Designing a minibinder for a Sulfuracidifex tRNA intron endonuclease domain protein

The surface the binder covers is a patch of helices, bordered by loops and short stretches of strand, where hydrophobic side chains lie among charged ones. It belongs to a tRNA intron endonuclease catalytic domain-containing protein from Sulfuracidifex, and the sequence shown may be just one domain. All structures and outcomes here are computed, and no affinity is measured.

Target: MSDHIENVKREEDIFQKLINRKEIRAEDISGINWDRLAVYVDLKQKGKVVCKGYDDSTLIIKDRKIEGKSKAIILVINEAEKISPTKLLDVISRSKSLNLEVLVALVDKYGDITYYNISEARLIR

Starting binder, 67 residues: SKSEREANELLAQLMEALAKKNGYSSAEELFEAMEKPPDDEEGIKLRKNSKIIVRLVKLFKEELEKQ

Modelled complex:
């Protein structure tokens, strides 16, 4: 087990099905987190190595040079959504245990994405 | 080309699935509805998800062409 977070990417997402040319059905898109998919595609188009995070609202950016190494956890948030304090604390806790940067990707109702690097902003709390 | 055919087929599949999920009988009916600016939250969300699909298919086509 070279990277504990990598075990999560065996949970197929629609992008992995597309790459593997598997059949796509209506139920495959009915249960997805559209905001996370939007962020996933955006990061892939920017040349990042991206995989699913530990749940349906997180993603992981991997190091392109060091196999198996993760660089950041991305918490995907819809602009209209109230942020759960428990969720935020969970992401922060996991980032500390894995020595990862934390990014927040805020997705608005039009699909536009803004990224915040919490590590660089140095949280007041 | 072969990669264009595969991408077009995938786009058609995903748009049909999106249309049916949103109460349209076909992707063609969905496209006709989207020709006008959205006037409610459901219309805005539908266009957002449609845009995501288009971007995803473009990424898929680019990956095929690298092979």
């Amino acid at each position: 087990m070279s990277d504990h977070i990598e075990n999560v990417k065996r949970e197929e997402d629609i992008f992995q099905k597309l790459i593997n040319r598997k059949e796509i059905r209506a139920e495959d898109i009915s249960g997805i987190n559209w905001d996370r998919l939007a962020v996933y595609v955006d990061l892939k188009q920017k040349g990042k190595v991206v995989c699913k995070g530990y749940d349906d609202s997180t993603l992981i950016i991997k190091d392109r040079k060091i196999e198996g190494k993760s660089k950041a956890i991305i918490l995907v948030i819809n602009e209209a959504e109230k942020i759960s304090p428990t969720k935020l604390l969970d992401v922060i806790s996991r980032s500390k245990s894995l020595n990862l940067e934390v990014l927040v990707a805020l997705v608005d109702k039009y699909g536009d994405i803004t990224y915040y690097n919490i590590s660089e902003a140095r949280l007041i709390r | 080309s072969k990669s264009e055919r595969e991408a077009n087929e995938l786009l058609a599949q995903l748009m049909e699935a999106l249309a049916k999920k949103n109460g349209y009988s076909s992707a063609e009916e969905l496209f006709e509805a989207m020709e006008k600016p959205p006037d409610d939250e459901e219309g805005i969300k539908l266009r957002k998800n449609s845009k995501i699909i288009v971007r995803l298919v473009k990424l898929f086509k680019e990956e095929l062409e690298k092979q």

The binder's first helix lies along the target's stretch from Leu18 to Ser30. Its third helix crosses the target's helical face from Trp34 to Gln45 and reaches the turn from Asp108 to Asp112. Each variant makes one replacement in the binder and is compared with the working design, the best so far, which at first is the starting sequence.

1. Q: What happens when we change Asn49 to Trp in the binder's third helix? A: Predicted affinity falls. Both side chains rest against the target's Trp34, so the large ring finds no additional partner. Binder Leu18 also comes up against that tryptophan, and binder Lys51 forms a salt bridge with target Asp112, but these gains do not rescue the variant. The contacts leave the decline unexplained.

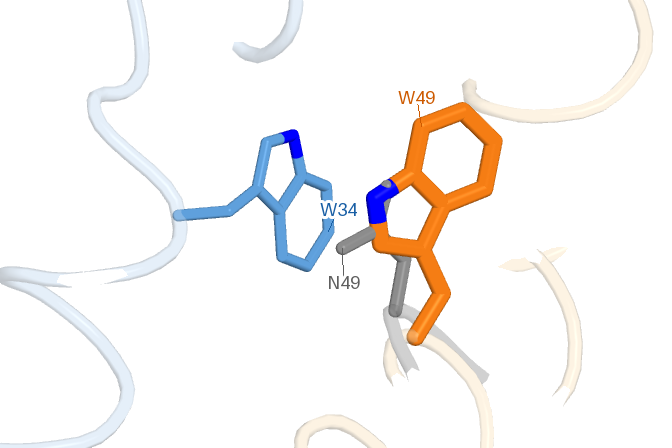
Asn49 to Trp beside target Trp34, with the old side chain in gray, the new one in orange and target residues in blue. Throughout, dashed lines are the polar contacts of just the one model drawn; only those that persist from model to model count as bonds in the text.

2. Q: What about its neighbor, Lys48 to Leu? A: Predicted affinity is far lower, and the binder can no longer be placed reliably. The lysine makes a salt bridge with the target's Asp35, hydrogen-bonds to the backbone of Asp108 and lies along Tyr110 and Gly111. Leucine is shorter and has no charged tip to make either bond, so the change probably removes an anchor.

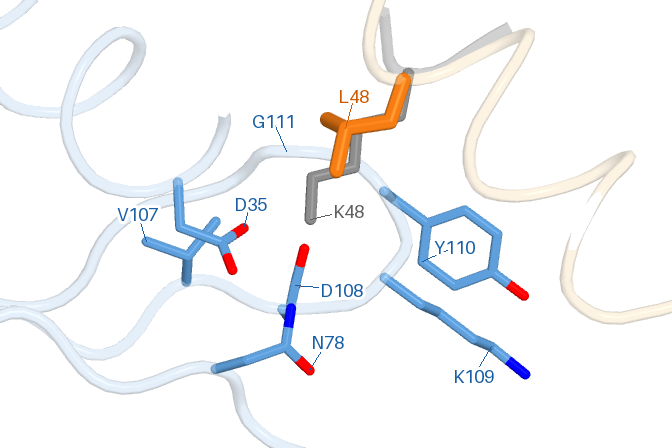
Lys48 to Leu, with target Asp35, Asn78 and Val107 through Gly111.

3. Q: Farther along the third helix, what does Phe60 to Val do? A: Predicted affinity stays about the same. Phenylalanine touches the target's Leu18, while valine touches Phe15, Leu18 and Ile19. Elsewhere the binder adds contacts, from Leu14 to target Leu18 and from its own Leu18 to target Trp34, along with the Lys51 bridge to target Asp112. A small hydrophobic group seems to serve as well as the ring, but more contacts bring no advantage, and Phe60 stays.

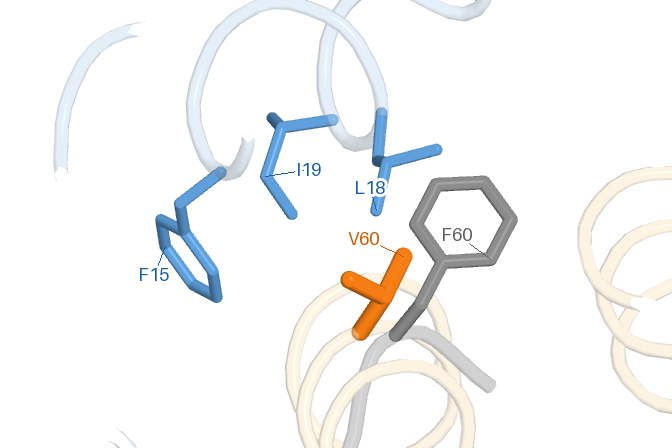
Phe60 to Val, with target Phe15, Leu18 and Ile19.

4. Q: How does Ile44 to Ser, early in the third helix, fare? A: The modelled interaction gets weaker. Isoleucine lies against the target's Lys109 and Tyr110, whose carbon chain and ring offer nonpolar surface. Small, polar serine only grazes Lys109. Binder Lys48 picks up a contact with that residue, apparently too little to make up for the lost packing.

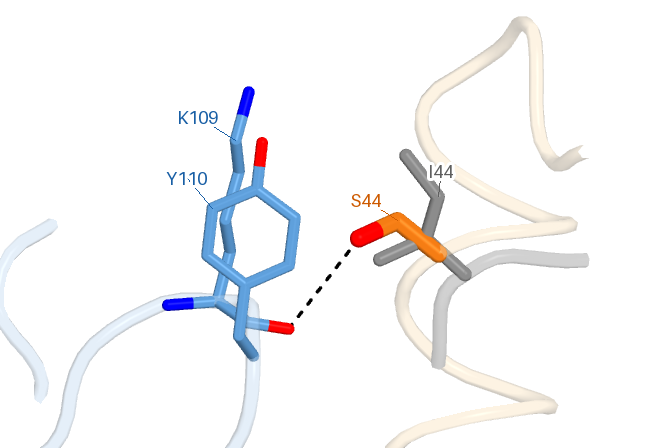
Ile44 to Ser, with target Lys109 and Tyr110.

5. Q: Turning to the first helix, what follows from changing the binder's Leu18 to Lys? A: This is predicted to weaken binding sharply, and no trustworthy arrangement of the complex emerges. The leucine only brushes the target's Ile29 and Trp34, so lost contact alone is a poor explanation. A charge may be costly among these nonpolar groups, or the leucine may support the binder's own fold.

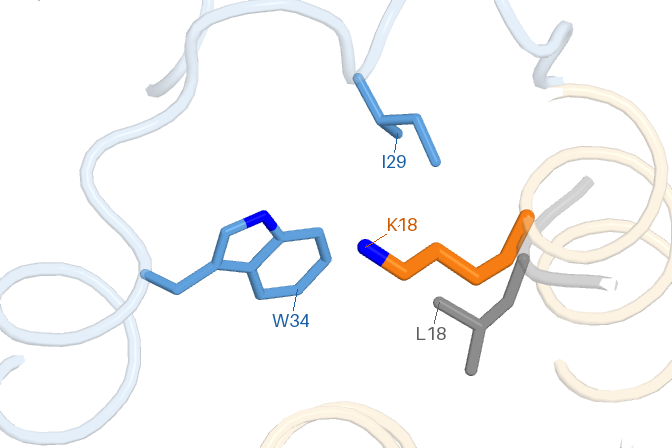
Binder Leu18 to Lys, with target Ile29 and Trp34.

6. Q: And Glu6 to Tyr, near the start of that helix? A: Predicted affinity is lower. Glutamate forms a salt bridge with the target's Arg21, whereas tyrosine makes only glancing contact with Arg21 and the target's Leu18. The likely cost is giving up a charge pair for a ring that finds little to rest on.

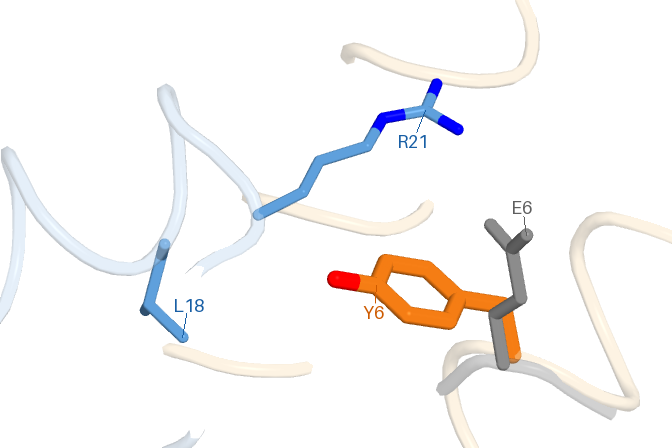
Glu6 to Tyr, with target Leu18 and Arg21.

7. Q: What if we instead change Glu6 to Pro? A: Predicted affinity falls steeply. The bridge to the target's Arg21 goes, and proline keeps no consistent contact with the target. Far away, binder Leu59 loses touch with target Phe15. Tyrosine also gives up the bridge but costs less, which suggests that proline, lacking a backbone NH, additionally disturbs the helix.

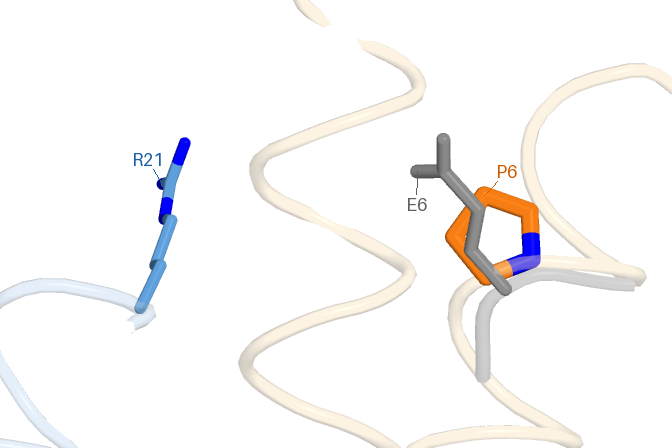
Glu6 to Pro, with target Arg21.

8. Q: Back in the third helix, what is the effect of Leu59 to Met? A: The replacement is predicted to weaken binding. Leucine sits against the target's Phe15, Val41 and Lys44. Methionine keeps Val41 and Lys44 but trades Phe15 for Gln45. Both side chains are hydrophobic, so shape may be what matters, with branched leucine fitting better than a long, flexible chain.

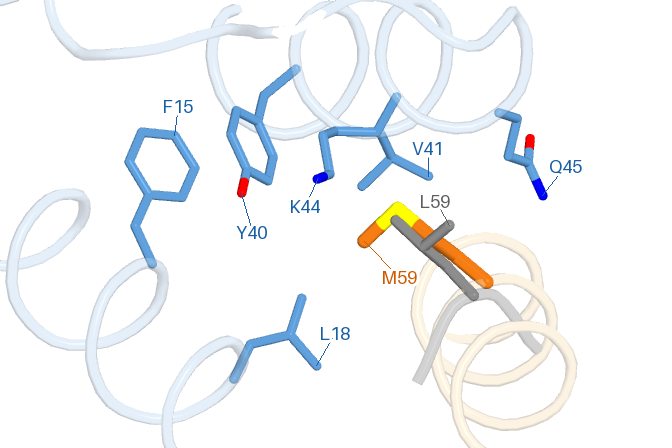
Leu59 to Met, with target Phe15, Leu18, Tyr40, Val41, Lys44 and Gln45.

9. Q: How does the design respond to Asn49 to Gly? A: The modelled interaction gets weaker. With no side chain, the position all but loses its contact with the target's Trp34, and glycine's flexibility may also loosen the helix. The bridge from binder Lys51 to target Asp112 appears again, and again comes with no improvement.

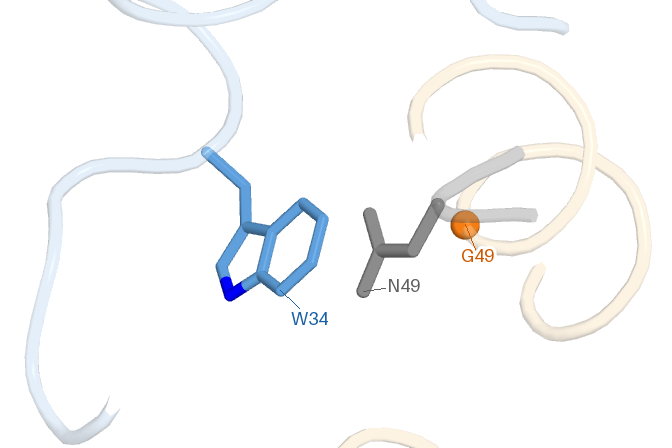
Asn49 to Gly, with target Trp34.

10. Q: What comes of Ile52 to Val, in the middle of the third helix? A: Predicted affinity is essentially unchanged. Valine meets the same target residues as isoleucine: Trp34, Leu37 and Ala38. It is one carbon smaller but still branched and nonpolar, which seems enough for this hydrophobic patch. With nothing gained, the working design keeps Ile52.

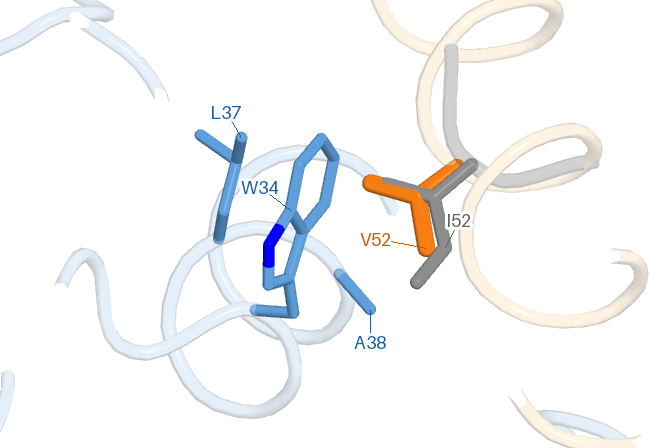
Ile52 to Val, with target Trp34, Leu37 and Ala38.

11. Q: What does the binder's Leu18 to Asp do? A: Predicted affinity falls, though less than with lysine. Aspartate, like leucine, makes only light contact with the target's Ile29 and Trp34, and binder Lys51 again pairs with target Asp112. Charges of both signs do worse here, suggesting that the position needs nonpolar character. The contacts do not show why lysine costs more.

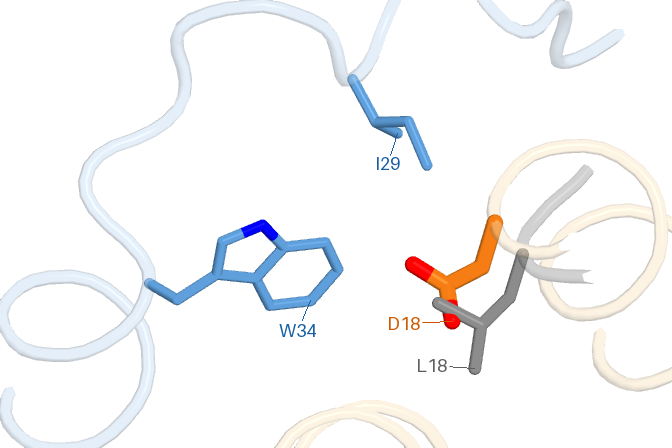
Binder Leu18 to Asp, with target Ile29 and Trp34.

12. Q: And what of Asn49 to Lys? A: Predicted affinity rises. Lysine keeps the contact with the target's Trp34, and the binder gains others: Lys21 hydrogen-bonds to target Ser30, Lys48 rests against target Lys109, and Arg55 hydrogen-bonds to the backbone of target Gly111. Lysine favors helices more than asparagine does, and its flexible chain can lie along an aromatic ring, so it may help seat the whole helix. This variant becomes the working design.

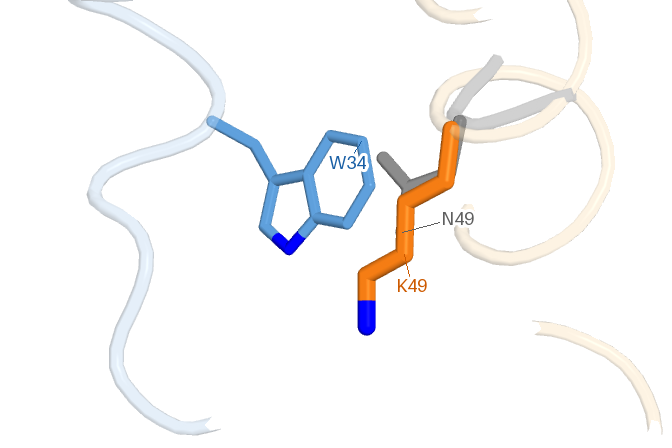
Asn49 to Lys, with target Trp34.

13. Q: With Lys49 in place, what does Phe60 to Tyr bring? A: The modelled interaction is about as strong as before. Tyrosine keeps the contact with the target's Leu18 and adds Arg21. Binder Leu10 gains target Ile24, and binder Leu56 exchanges target Phe15 for Leu37. Salt bridges are lost from binder Glu6 to target Arg21 and from binder Arg55 to target Asp112. The changes may offset one another, and Phe60 is retained.

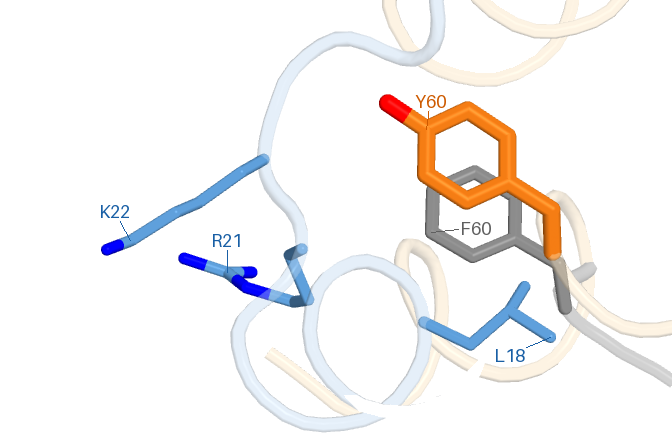
Phe60 to Tyr, with target Leu18, Arg21 and Lys22.

14. Q: Next door, how does Leu59 to Ser turn out? A: Predicted affinity is lower. In the working design, leucine lies against the target's Phe15, Val41, Lys44 and Gln45, whereas serine merely skims Phe15 and Val41. Together with the methionine result, this suggests that the site wants both hydrophobic bulk and a leucine-like shape.

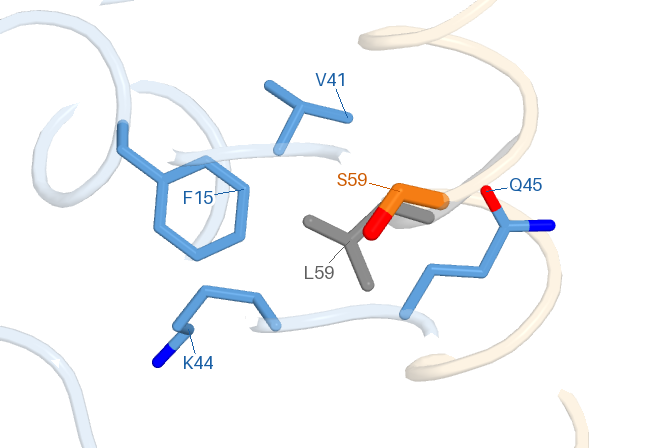
Leu59 to Ser, with target Phe15, Val41, Lys44 and Gln45.

15. Q: What happens with Lys21 to Tyr, late in the first helix? A: It is predicted to weaken binding. Lysine lies against the target's Ile29 and hydrogen-bonds to Ser30. Tyrosine touches both but loses the bond, perhaps because its rigid ring cannot place a polar group as freely. Meanwhile binder Phe60 gains target Arg21, and binder Leu56 loses target Phe15.

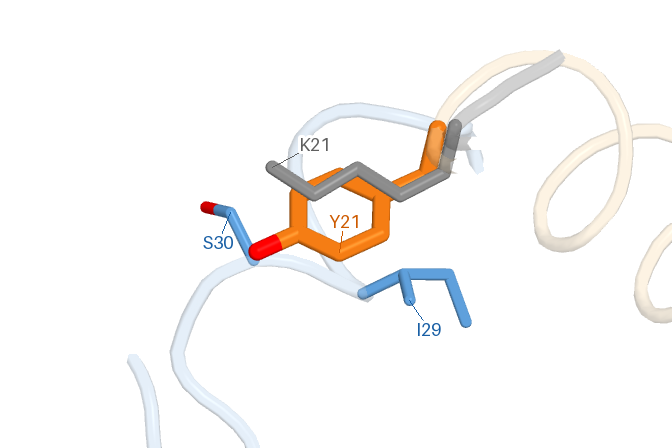
Lys21 to Tyr, with target Ile29 and Ser30.

16. Q: One helical turn earlier, what about Ala17 to Pro? A: The modelled interaction gets weaker. Alanine fits against the target's Ala26 and Ile29, and proline keeps only Ala26. Binder Arg55 loses its bonds to target Gly111 and Asp112, and binder Leu56 loses target Phe15. Such distant losses suggest that proline distorts the first helix and shifts the binder's seating.

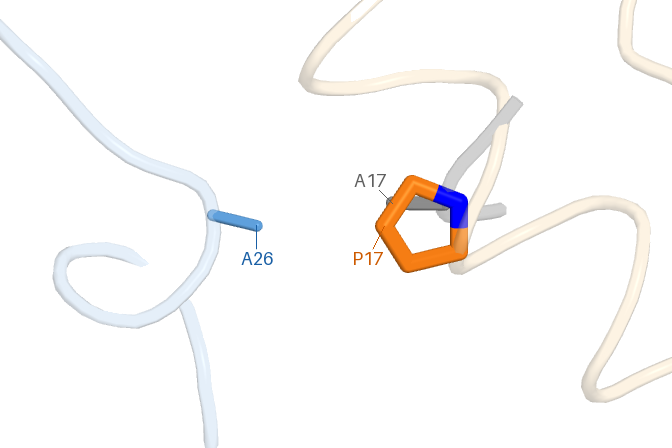
Ala17 to Pro near target Ala26, with the old binder laid onto the new pose.

17. Q: What results from Lys49 to Pro? A: Predicted affinity is much lower, and the binder's position on the target becomes uncertain. Lysine rests on the target's Trp34, but for proline no contacts can be trusted. Breaking the helix's backbone hydrogen bonding right beside binder Lys48 would plausibly unsettle that anchor too.

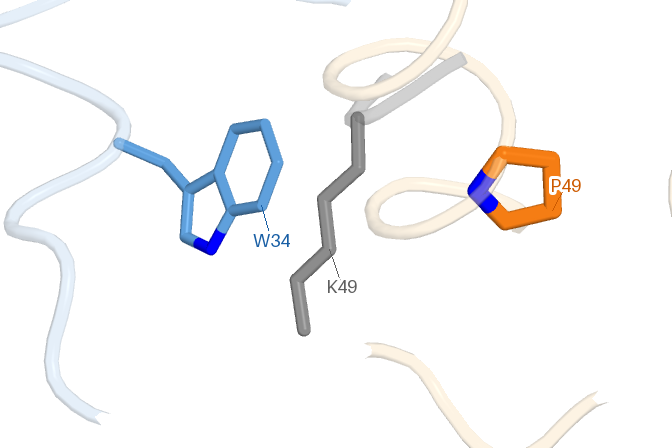
Lys49 to Pro near target Trp34, with the variant laid onto the earlier design's pose.

18. Q: What does Lys51 to Arg do in the same helix? A: Predicted affinity is higher. Lysine hydrogen-bonds to the backbone of the target's Tyr110. Arginine keeps that bond and also lies against the tyrosine. The charge is unchanged, so the benefit probably comes from the broad, flat guanidinium group offering more surface. Arg51 joins Lys49 in the working design.

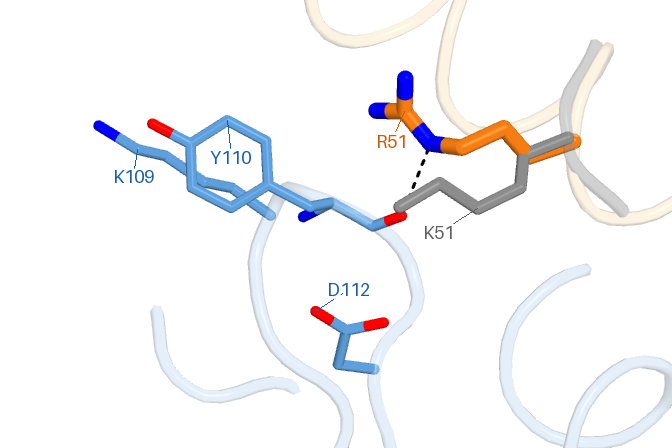
Lys51 to Arg, with target Lys109, Tyr110 and Asp112.

19. Q: What is the effect of Lys58 to Glu, late in the third helix? A: Predicted affinity falls. Either side chain only grazes the target's Gln45, so local contact does not explain it. The losses are in the first helix, where binder Gln13, Leu14 and Leu18 lose their packing against target Ile24, Leu18 and Ile29, respectively. Reversing the charge may shift the binder slightly, and Lys58 stays.

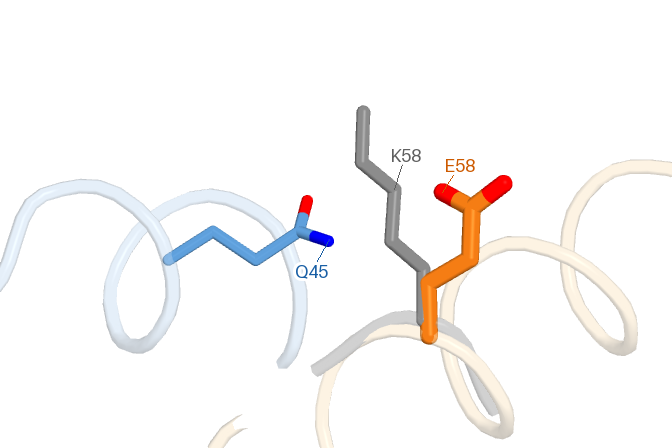
Lys58 to Glu, with target Gln45.

The best design overall carries Asn49 to Lys and Lys51 to Arg. Its predicted affinity is far higher than that of the starting design, and its interface is modelled with confidence.

Final binder: SKSEREANELLAQLMEALAKKNGYSSAEELFEAMEKPPDDEEGIKLRKKSRIIVRLVKLFKEELEKQ

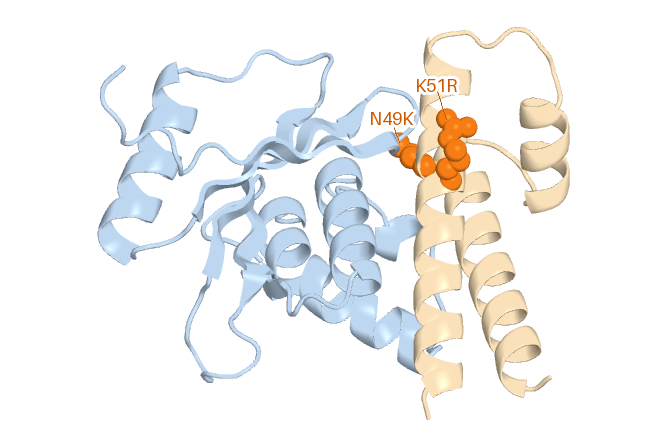
The whole final complex, with the target in pale blue, the binder in pale orange and the side chains that differ from the start as orange spheres.

So what does this target want from a binder? At its Asp35 and the turn beginning at Asp108, the predictions favor long, positively charged side chains. Binder Lys48 bonds to Asp35 and the Asp108 backbone, Arg51 holds Tyr110, and Arg55, which no variant tests, bonds to the Gly111 backbone. Nonpolar Ile44 does better than serine beside that turn.

On the target's helical face, the predictions favor branched hydrophobic residues: isoleucine or valine at binder position 52 and leucine at 59, with the untested Ile53 and Leu56 between them. Against target Trp34, lysine does best of the residues tried at position 49. Position 60 is tolerant, accepting phenylalanine, valine or tyrosine.

In the binder's first helix, they favor alanine at 17, leucine at 18 and a lysine at 21 that can hydrogen-bond to target Ser30, while Gln13 and Leu14 meet target Ile24. Glutamate is preferred at 6, although its salt bridge is not a feature of the final interface.

The predictions argue against proline in either contacting helix, a charge at binder position 18, losing the charged tip of Lys48, serine at 44 or 59, and reversing the charge at 58. They also give no reason to pursue contacts for their own sake, since several variants gain new ones with no rise in predicted affinity.